# Reading a nanobody interface with an LpdD-like protein

The starting design is a 120-residue nanobody (VHH) with no well-defined predicted pose on its target, an LpdD-like chaperone-like domain-containing protein from Clostridia. Every structure and outcome here is computed, and none is measured.

The target, possibly one domain of the protein: METDNFWEIKKKLTFTEICVEVRRLGDDYHILVSGGECPHIGCTVLAIPRPSLDGSGKMSSTASVLNVTGHKDEEVCRYLAEKVSAGKKTTVVCTGGIHMDGITKEQIAEIVEAMRIIAGEIVDK

The starting nanobody: QVQLQESGGGLVQPGGSLRLSCAASGSDFSSFSMGWYRQDPGKGRELVALIYTKGGTLYAGSVKGRFTISRDNAKNTVYLEMSSLKPEDTAVYYCNALRVIDGFTIEDFWGQGTQVTVSS

The two are predicted to dock like this:
Amino acid sequence: METDNFWEIKKKLTFTEICVEVRRLGDDYHILVSGGECPHIGCTVLAIPRPSLDGSGKMSSTASVLNVTGHKDEEVCRYLAEKVSAGKKTTVVCTGGIHMDGITKEQIAEIVEAMRIIAGEIVDK
Amino acid sequence: QVQLQESGGGLVQPGGSLRLSCAASGSDFSSFSMGWYRQDPGKGRELVALIYTKGGTLYAGSVKGRFTISRDNAKNTVYLEMSSLKPEDTAVYYCNALRVIDGFTIEDFWGQGTQVTVSS
Repeated sequence: METDNFWEIKKKLTFTEICVEVRRLGDDYHILVSGGECPHIGCTVLAIPRPSLDGSGKMSSTASVLNVTGHKDEEVCRYLAEKVSAGKKTTVVCTGGIHMDGITKEQIAEIVEAMRIIAGEIVDK
Repeated sequence: QVQLQESGGGLVQPGGSLRLSCAASGSDFSSFSMGWYRQDPGKGRELVALIYTKGGTLYAGSVKGRFTISRDNAKNTVYLEMSSLKPEDTAVYYCNALRVIDGFTIEDFWGQGTQVTVSS
């Protein structure tokens, strides 16, 4: 069920479907990402907005990461948390992950492009 | 390292067709996933279509069935065949090349864009 404070974004890849659930908590966001062979919580990332260090005046974010041992889901969760935090200028928590044994570079590219698309959809909404 | 040049944009009436081309120069075209994005003024770039190194494709829902992406690795070129064009398709269209180096470390490159205008 989708509302102004809760919605899903699904992207079908050649080898899995990514589901990103977005929940607003006041001005803040909680994002849950899932996909791959065994959906699970591989990491939790808290991102807090800050002005970019390059002097451009653009927003960036600072992330704190809690990883579950043996999982590399940090990169997905951190990307979403950081991009949405910077774009919405608010606090974001992203949890979950996408896990595939034997993942190929081509499959990683699909995930990267999907994450770019999903982050943009969240920021633009 | 990679330079992208779009062409084929222009003014077209609703229901019309256009073919966009993106010629790549530089290294190793076949190792890049290629895509088309479009941008309305004041918004971020929206995905239109992707074609991966091995030929798989992904389309935005708003263009599925009307647009077709293809690539010719021998000519270092990616194409977007656009049909049944609507005023909502009016945008600057950008070509993108993306290659994953390691993990989420990526190289990506953008063209300068080509204007597509759909107006009666």

Numbering runs sequentially along each chain, rather than by an antibody scheme. Each candidate is compared with the parent sequence, the best design so far.

## F104L

Is the F104L candidate predicted to out-bind the parent sequence?

Result: No, it falls short. Leucine replaces an aromatic ring in the binder's CDR3 with a smaller hydrophobic group. Neither design settles into a pose, so contacts cannot explain the loss.

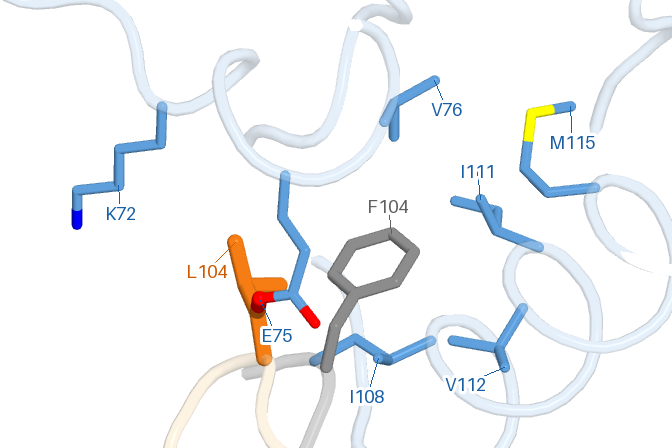
F104L near target Val76, Ile108 and Val112, with the old side chain gray, the new one orange and target residues blue. These views use one predicted model apiece and draw its polar contacts as dashes; a bond that most other predictions lack is treated as absent in the text.

## L50Y

What does L50Y do to predicted affinity?

Result: Nothing meaningful. Tyrosine brings a ring and a hydroxyl to CDR2, but the binder's placement stays uncertain, and Leu50 remains.

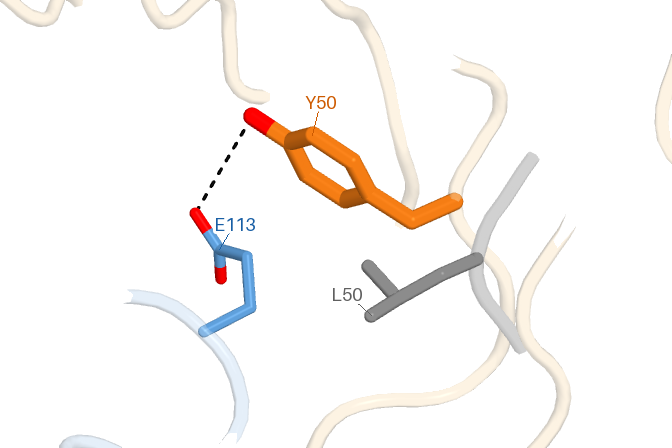
L50Y beside target Glu113.

## F104R

Could F104R cost the binder some of its modelled grip?

Result: Yes, the grip loosens. A flexible, positive side chain replaces the CDR3 ring. Both substitutions so far remove that ring, which hints at its value, though no reliable pose shows why.

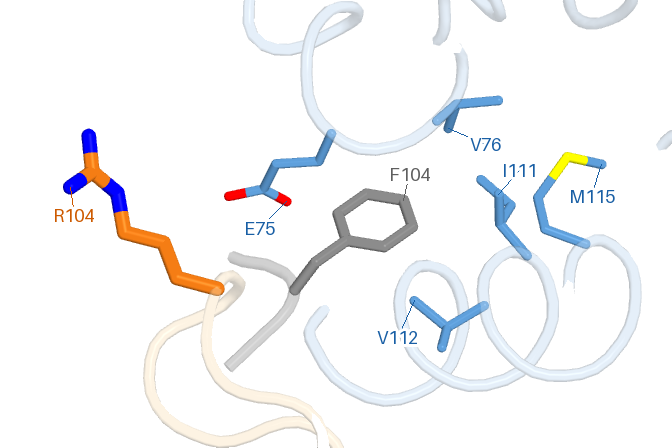
F104R near target Glu75, Val76 and Ile111.

## L98F/V100I

Claim: the L98F/V100I candidate and the parent sequence have about equal predicted affinity. True or false?

Result: False; the candidate fares worse. Both mutations enlarge hydrophobic CDR3 residues. The pose remains unresolved, and neither can be blamed alone.

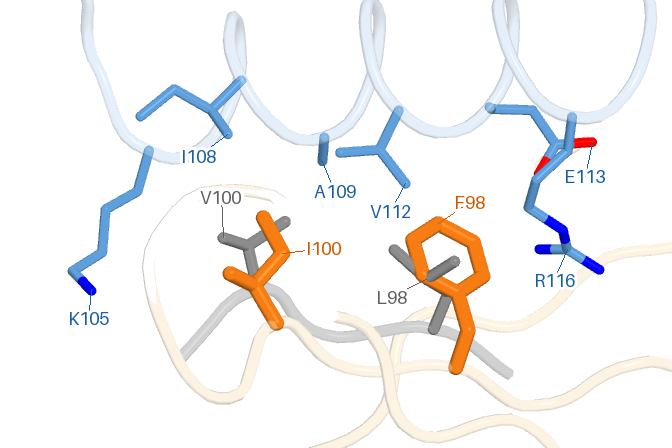
L98F/V100I near target Ile108, Ala109 and Val112.

## G103I

Can G103I beat the parent sequence in predicted binding?

Result: No, it falls short. Glycine allows backbone shapes that isoleucine resists, so CDR3 may need flexibility here. There are no dependable contacts to check this against.

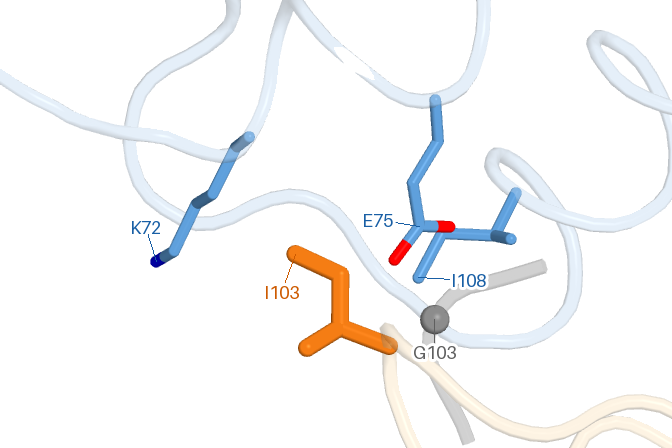
G103I near target Lys72, Glu75 and Ile108.

## I101W

How does I101W affect expected affinity?

Result: It lowers it. Tryptophan adds considerable bulk to CDR3 without giving the binder a definite placement, leaving the cause unclear.

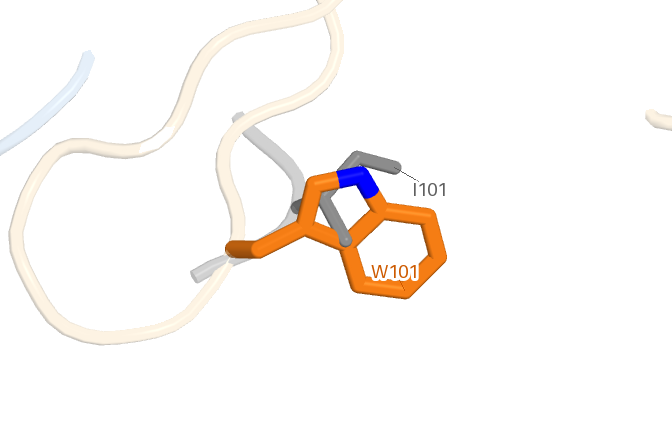
I101W, with no target residue close enough to draw.

## L58N/F104Y

Might L58N/F104Y weaken the predicted grip?

Result: No, the grip tightens, and this candidate becomes the parent sequence. A clear pose emerges. In CDR3, Tyr104 rests against the target's helical Glu75, Val76, Ile108, Ile111 and Val112. In CDR2, Asn58 only grazes target Thr14 and Glu110.

An aromatic ring with a polar tip plausibly suits this hydrophobic patch with an acidic edge. Still, the mutations arrive together, so they share the credit.

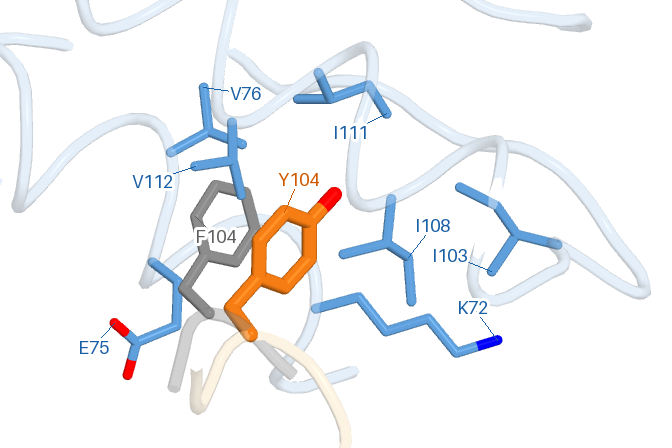
F104Y among target Glu75, Val76, Ile108, Ile111 and Val112.

## N58K

Claim: N58K leaves predicted binding about the same. True or false?

Result: True. The longer, positive CDR2 side chain trades glancing contacts with target Thr14 and Glu110 for equally faint ones with target Lys12 and Leu13. Neither residue seems to contribute much in this setting, and Asn58 stays.

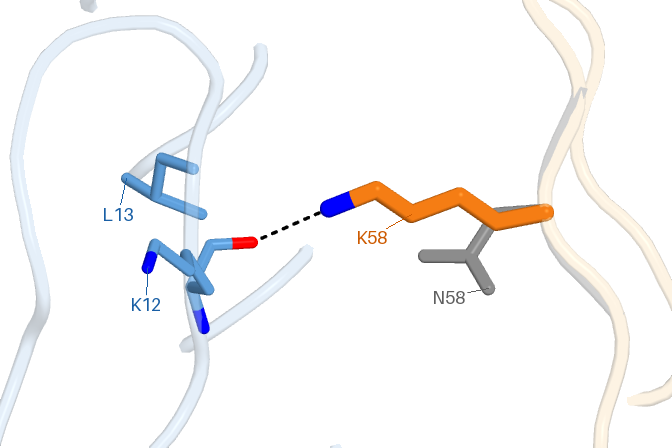
N58K near target Lys12 and Leu13, with the old binder laid onto the new pose.

## L50Y with Asn58 and Tyr104

Is L50Y predicted to out-bind the current parent sequence?

Result: Yes, by a wide margin, and it is carried forward. Like leucine, Tyr50 lies against target Glu113. The new contacts are around it: binder Leu47 now meets Glu113, and binder Tyr52 meets target Glu106 and Ala109.

The broader ring may seat this face of the nanobody better along the target's helix. The same mutation ties in the starting design, so its benefit depends on the rest of the sequence.

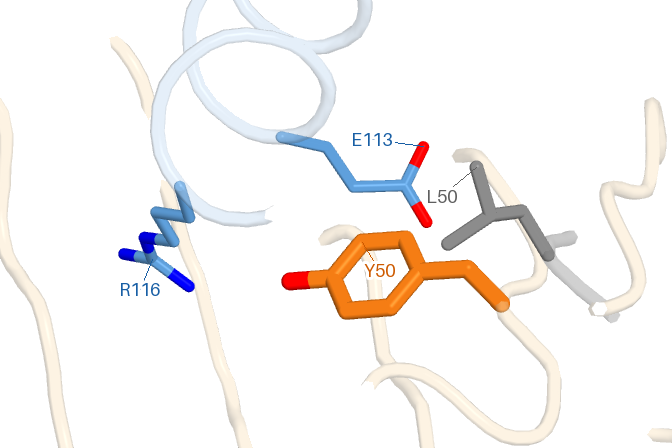
L50Y beside target Glu113 and Arg116.

## I101E

What happens to predicted affinity with I101E?

Result: It drops sharply. In the parent sequence, Ile101 of CDR3 hydrogen-bonds through its backbone to target Lys105. With glutamate, the binder no longer has a reliable pose.

An acid near a lysine sounds attractive, but the existing bond uses the main chain. Since tryptophan also fares poorly, isoleucine may help shape the loop.

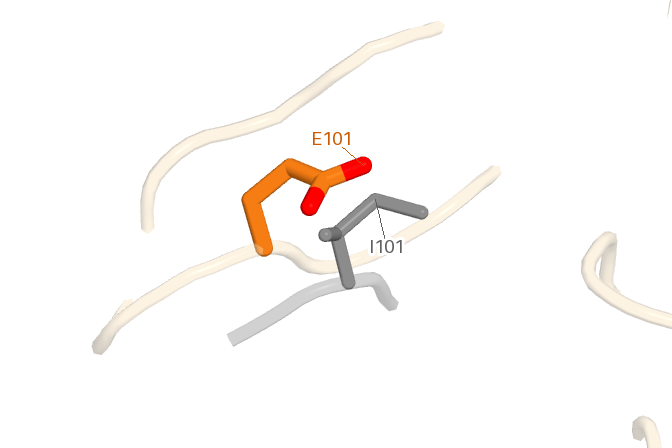
I101E, with no target residue near enough to appear.

## T53S/I101E

Could T53S/I101E cost the binder some of its modelled grip?

Result: Yes, a great deal. Thr53 in CDR2 only brushes target Glu106, and serine removes its methyl group. The pose is again lost, along with the binder's backbone bond to target Lys105. I101E alone causes a large drop, so we learn only that T53S does not rescue it.

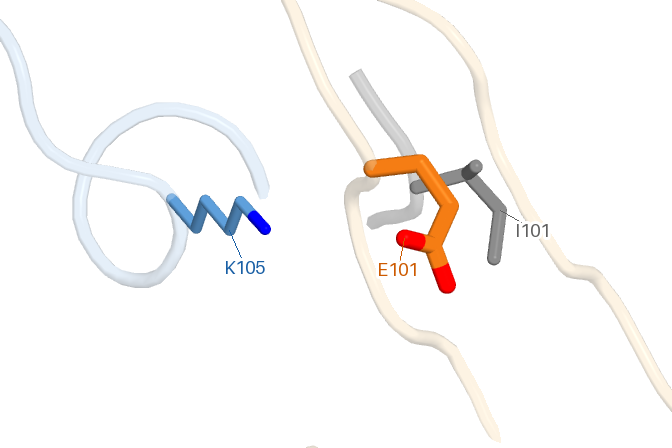
I101E, from the T53S/I101E candidate, near target Lys105.

## N58R

Claim: the N58R candidate and the parent sequence are expected to bind about equally. True or false?

Result: False; the candidate is predicted to bind worse. Binder Asn58 now hydrogen-bonds to target Glu113, and arginine turns that into a salt bridge. The contacts alone do not explain the decline. Ordering and desolvating a long, charged side chain may cost more than the bridge returns, and lysine brings no gain here either.

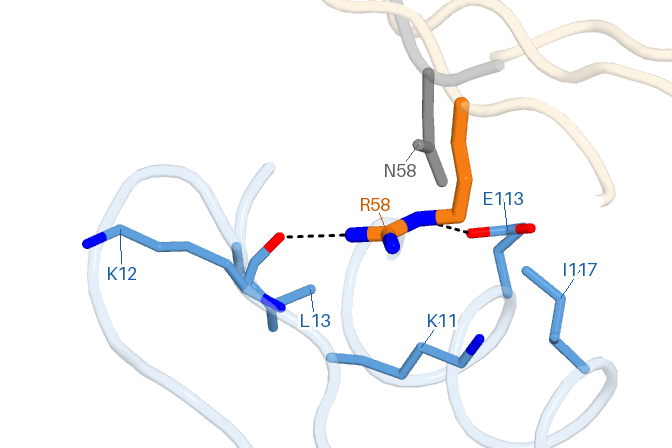
N58R near target Lys11, Lys12, Leu13, Glu113 and Ile117.

## Y50N

Can Y50N improve on the parent sequence's predicted binding?

Result: No, it falls short. Asn50 hydrogen-bonds to target Glu113 where tyrosine packs against it. Meanwhile binder Leu47 and Asn58 lose their contacts with Glu113, and binder Tyr52 leaves target Ala109. One new polar bond apparently cannot replace the support the ring gives its neighbors.

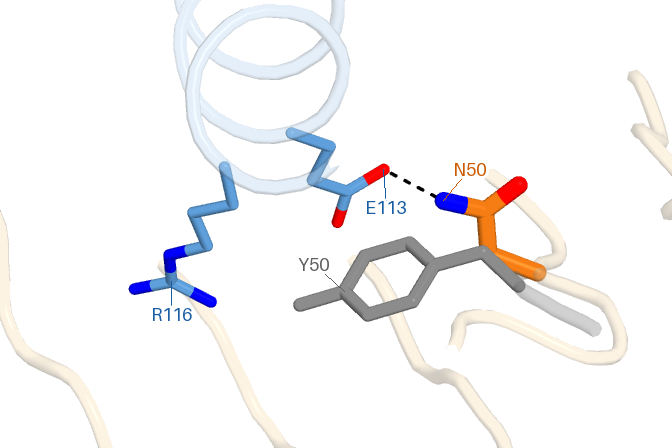
Y50N beside target Glu113 and Arg116.

## Y52S

What does Y52S do to computed affinity?

Result: It raises it, making this candidate the parent sequence. Tyr52 in CDR2 covers target Glu106, Ala109 and Glu110 and hydrogen-bonds to Glu113. Serine keeps only the contact with Glu110, and the pose shifts.

Binder Ser33 and Tyr37 gain hydrogen bonds to target Glu113 and Arg116, respectively, while binder Asn58 and Asn96 lose theirs to the same residues. Binder Lys54 leaves target Glu106, and binder Glu46 approaches the like-charged target Asp124. Despite these costs, removing the ring may let the nanobody settle into a better overall fit.

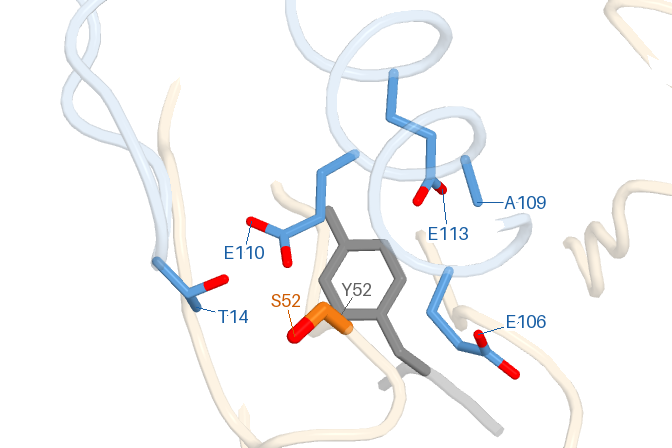
Y52S near target Thr14, Glu106, Ala109, Glu110 and Glu113.

## S52P

Might S52P loosen the predicted grip?

Result: Yes, severely. Unlike serine on target Glu110, Pro52 holds no lasting contact. Binder Asn58 also loses its packing against target Lys11 and its hydrogen bond to the backbone of target Lys12. Small size is evidently not enough: proline restricts the backbone and lacks an amide hydrogen, which may distort CDR2.

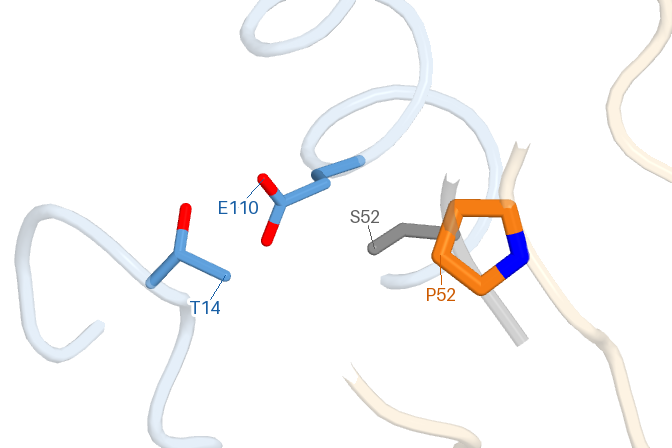
S52P near target Thr14 and Glu110.

## Y50F/D108L

Claim: Y50F/D108L leaves predicted affinity about unchanged. True or false?

Result: False; the candidate fares far worse. In the parent sequence, Tyr50 lies against target Glu113 and Ile117, and Asp108 of CDR3 forms a salt bridge with target Arg116. Neither replacement keeps a stable contact, and binder Leu47 loses Arg116 too. Leucine cannot pair with a charge, but the tyrosine hydroxyl disappears simultaneously, so we cannot apportion the damage.

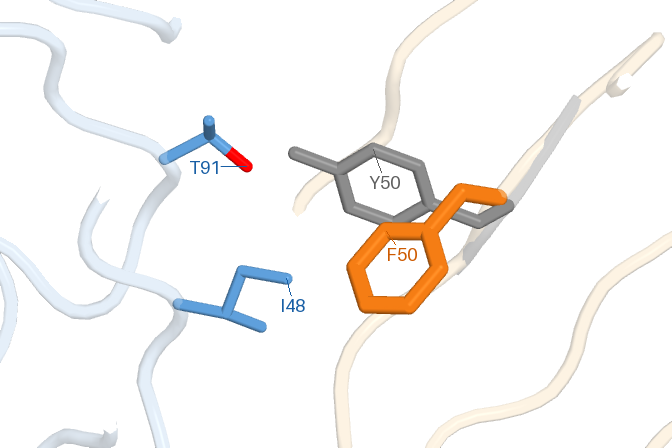
Y50F near target Ile48 and Thr91, with the old binder laid onto the new pose.

## Y50L

Is the Y50L candidate predicted to out-bind the parent sequence?

Result: No, it falls far short. Leucine still touches target Glu113 and Ile117, but the pose moves. Binder Leu47, Ser52 and Asn58 lose contacts with target Glu113, Glu110 and Lys11, respectively.

In exchange, binder Asn58 meets target Ile117, binder Leu98 meets target Val112, and binder Asn96 hydrogen-bonds to target Arg116. These gains do not compensate, again suggesting that Tyr50 helps position its neighbors.

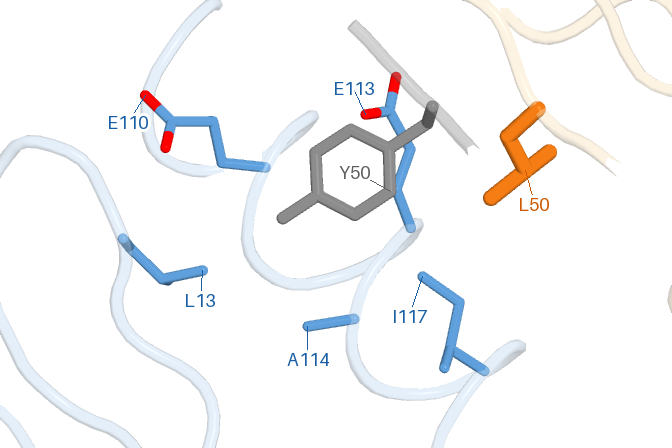
Y50L near target Glu110, Glu113, Ala114 and Ile117.

## I101W/Y104V

How does I101W/Y104V change expected affinity?

Result: It lowers it greatly. The pose becomes uncertain, taking with it the backbone bond from binder Ile101 to target Lys105 and the packing of Tyr104 on the patch around target Val76 and Ile111. Valine is probably too short to cover that patch, but I101W also hurts the starting design, so either mutation could be responsible.

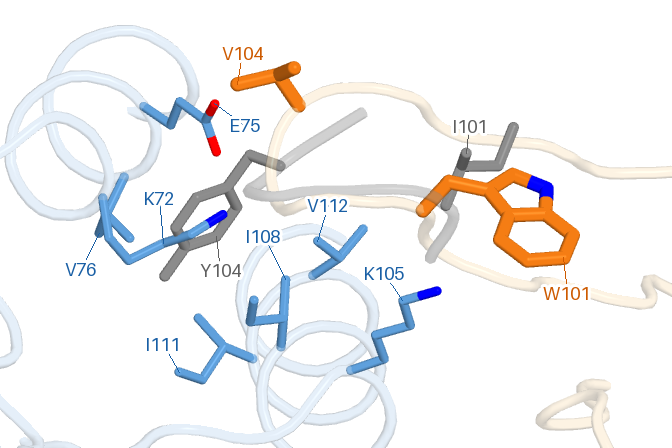
I101W/Y104V near target Val76, Lys105, Ile108, Ile111 and Val112.

## The final design

The best design overall carries L50Y/Y52S/L58N/F104Y. It has a confidently modelled interface and far better predicted binding than the start.

Its sequence: QVQLQESGGGLVQPGGSLRLSCAASGSDFSSFSMGWYRQDPGKGRELVAYISTKGGTNYAGSVKGRFTISRDNAKNTVYLEMSSLKPEDTAVYYCNALRVIDGYTIEDFWGQGTQVTVSS

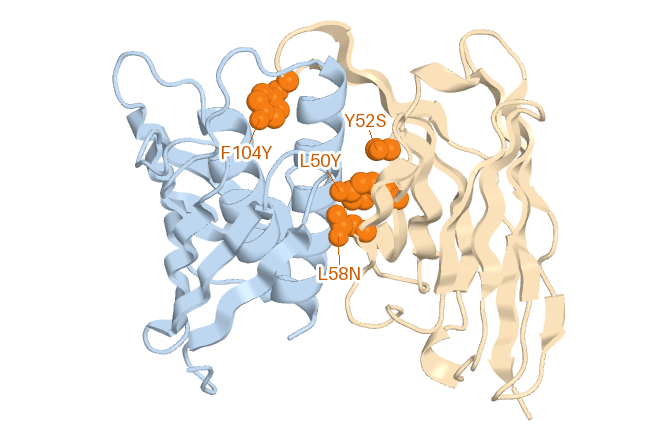
The final complex, with the target pale blue, the binder pale orange and side chains that differ from the start as orange spheres.

## What this target wants from a binder

The predictions favor a binder that lies along the target's helical stretch from Lys105 to Ile117. In CDR3, they favor Tyr104 on the patch formed by target Glu75, Val76, Ile108, Ile111 and Val112, with hydrophobic Leu98, Val100 and Ile106 lining the helix. Binder Gly103 and Ile101 appear worth keeping, the latter bonding through its backbone to target Lys105.

In CDR2, the favored combination is Tyr50 over target Glu113 and Ile117, a small, non-proline residue such as serine at 52, and Asn58 against the strand at target Lys11 and Lys12. Binder Leu47 adds packing. Polar links run from binder Ser33 to target Glu113, from binder Tyr37 and Asp108 to target Arg116, and from the backbones of binder Tyr59 and Gly61 to target Lys11 and Glu121.

The predictions disfavor shrinking binder position 50, leucine or arginine at 104, glutamate or tryptophan at 101, arginine at 58, and enlarging 98 and 100 together. They favor side chains that keep the whole face seated over those that add one appealing bond.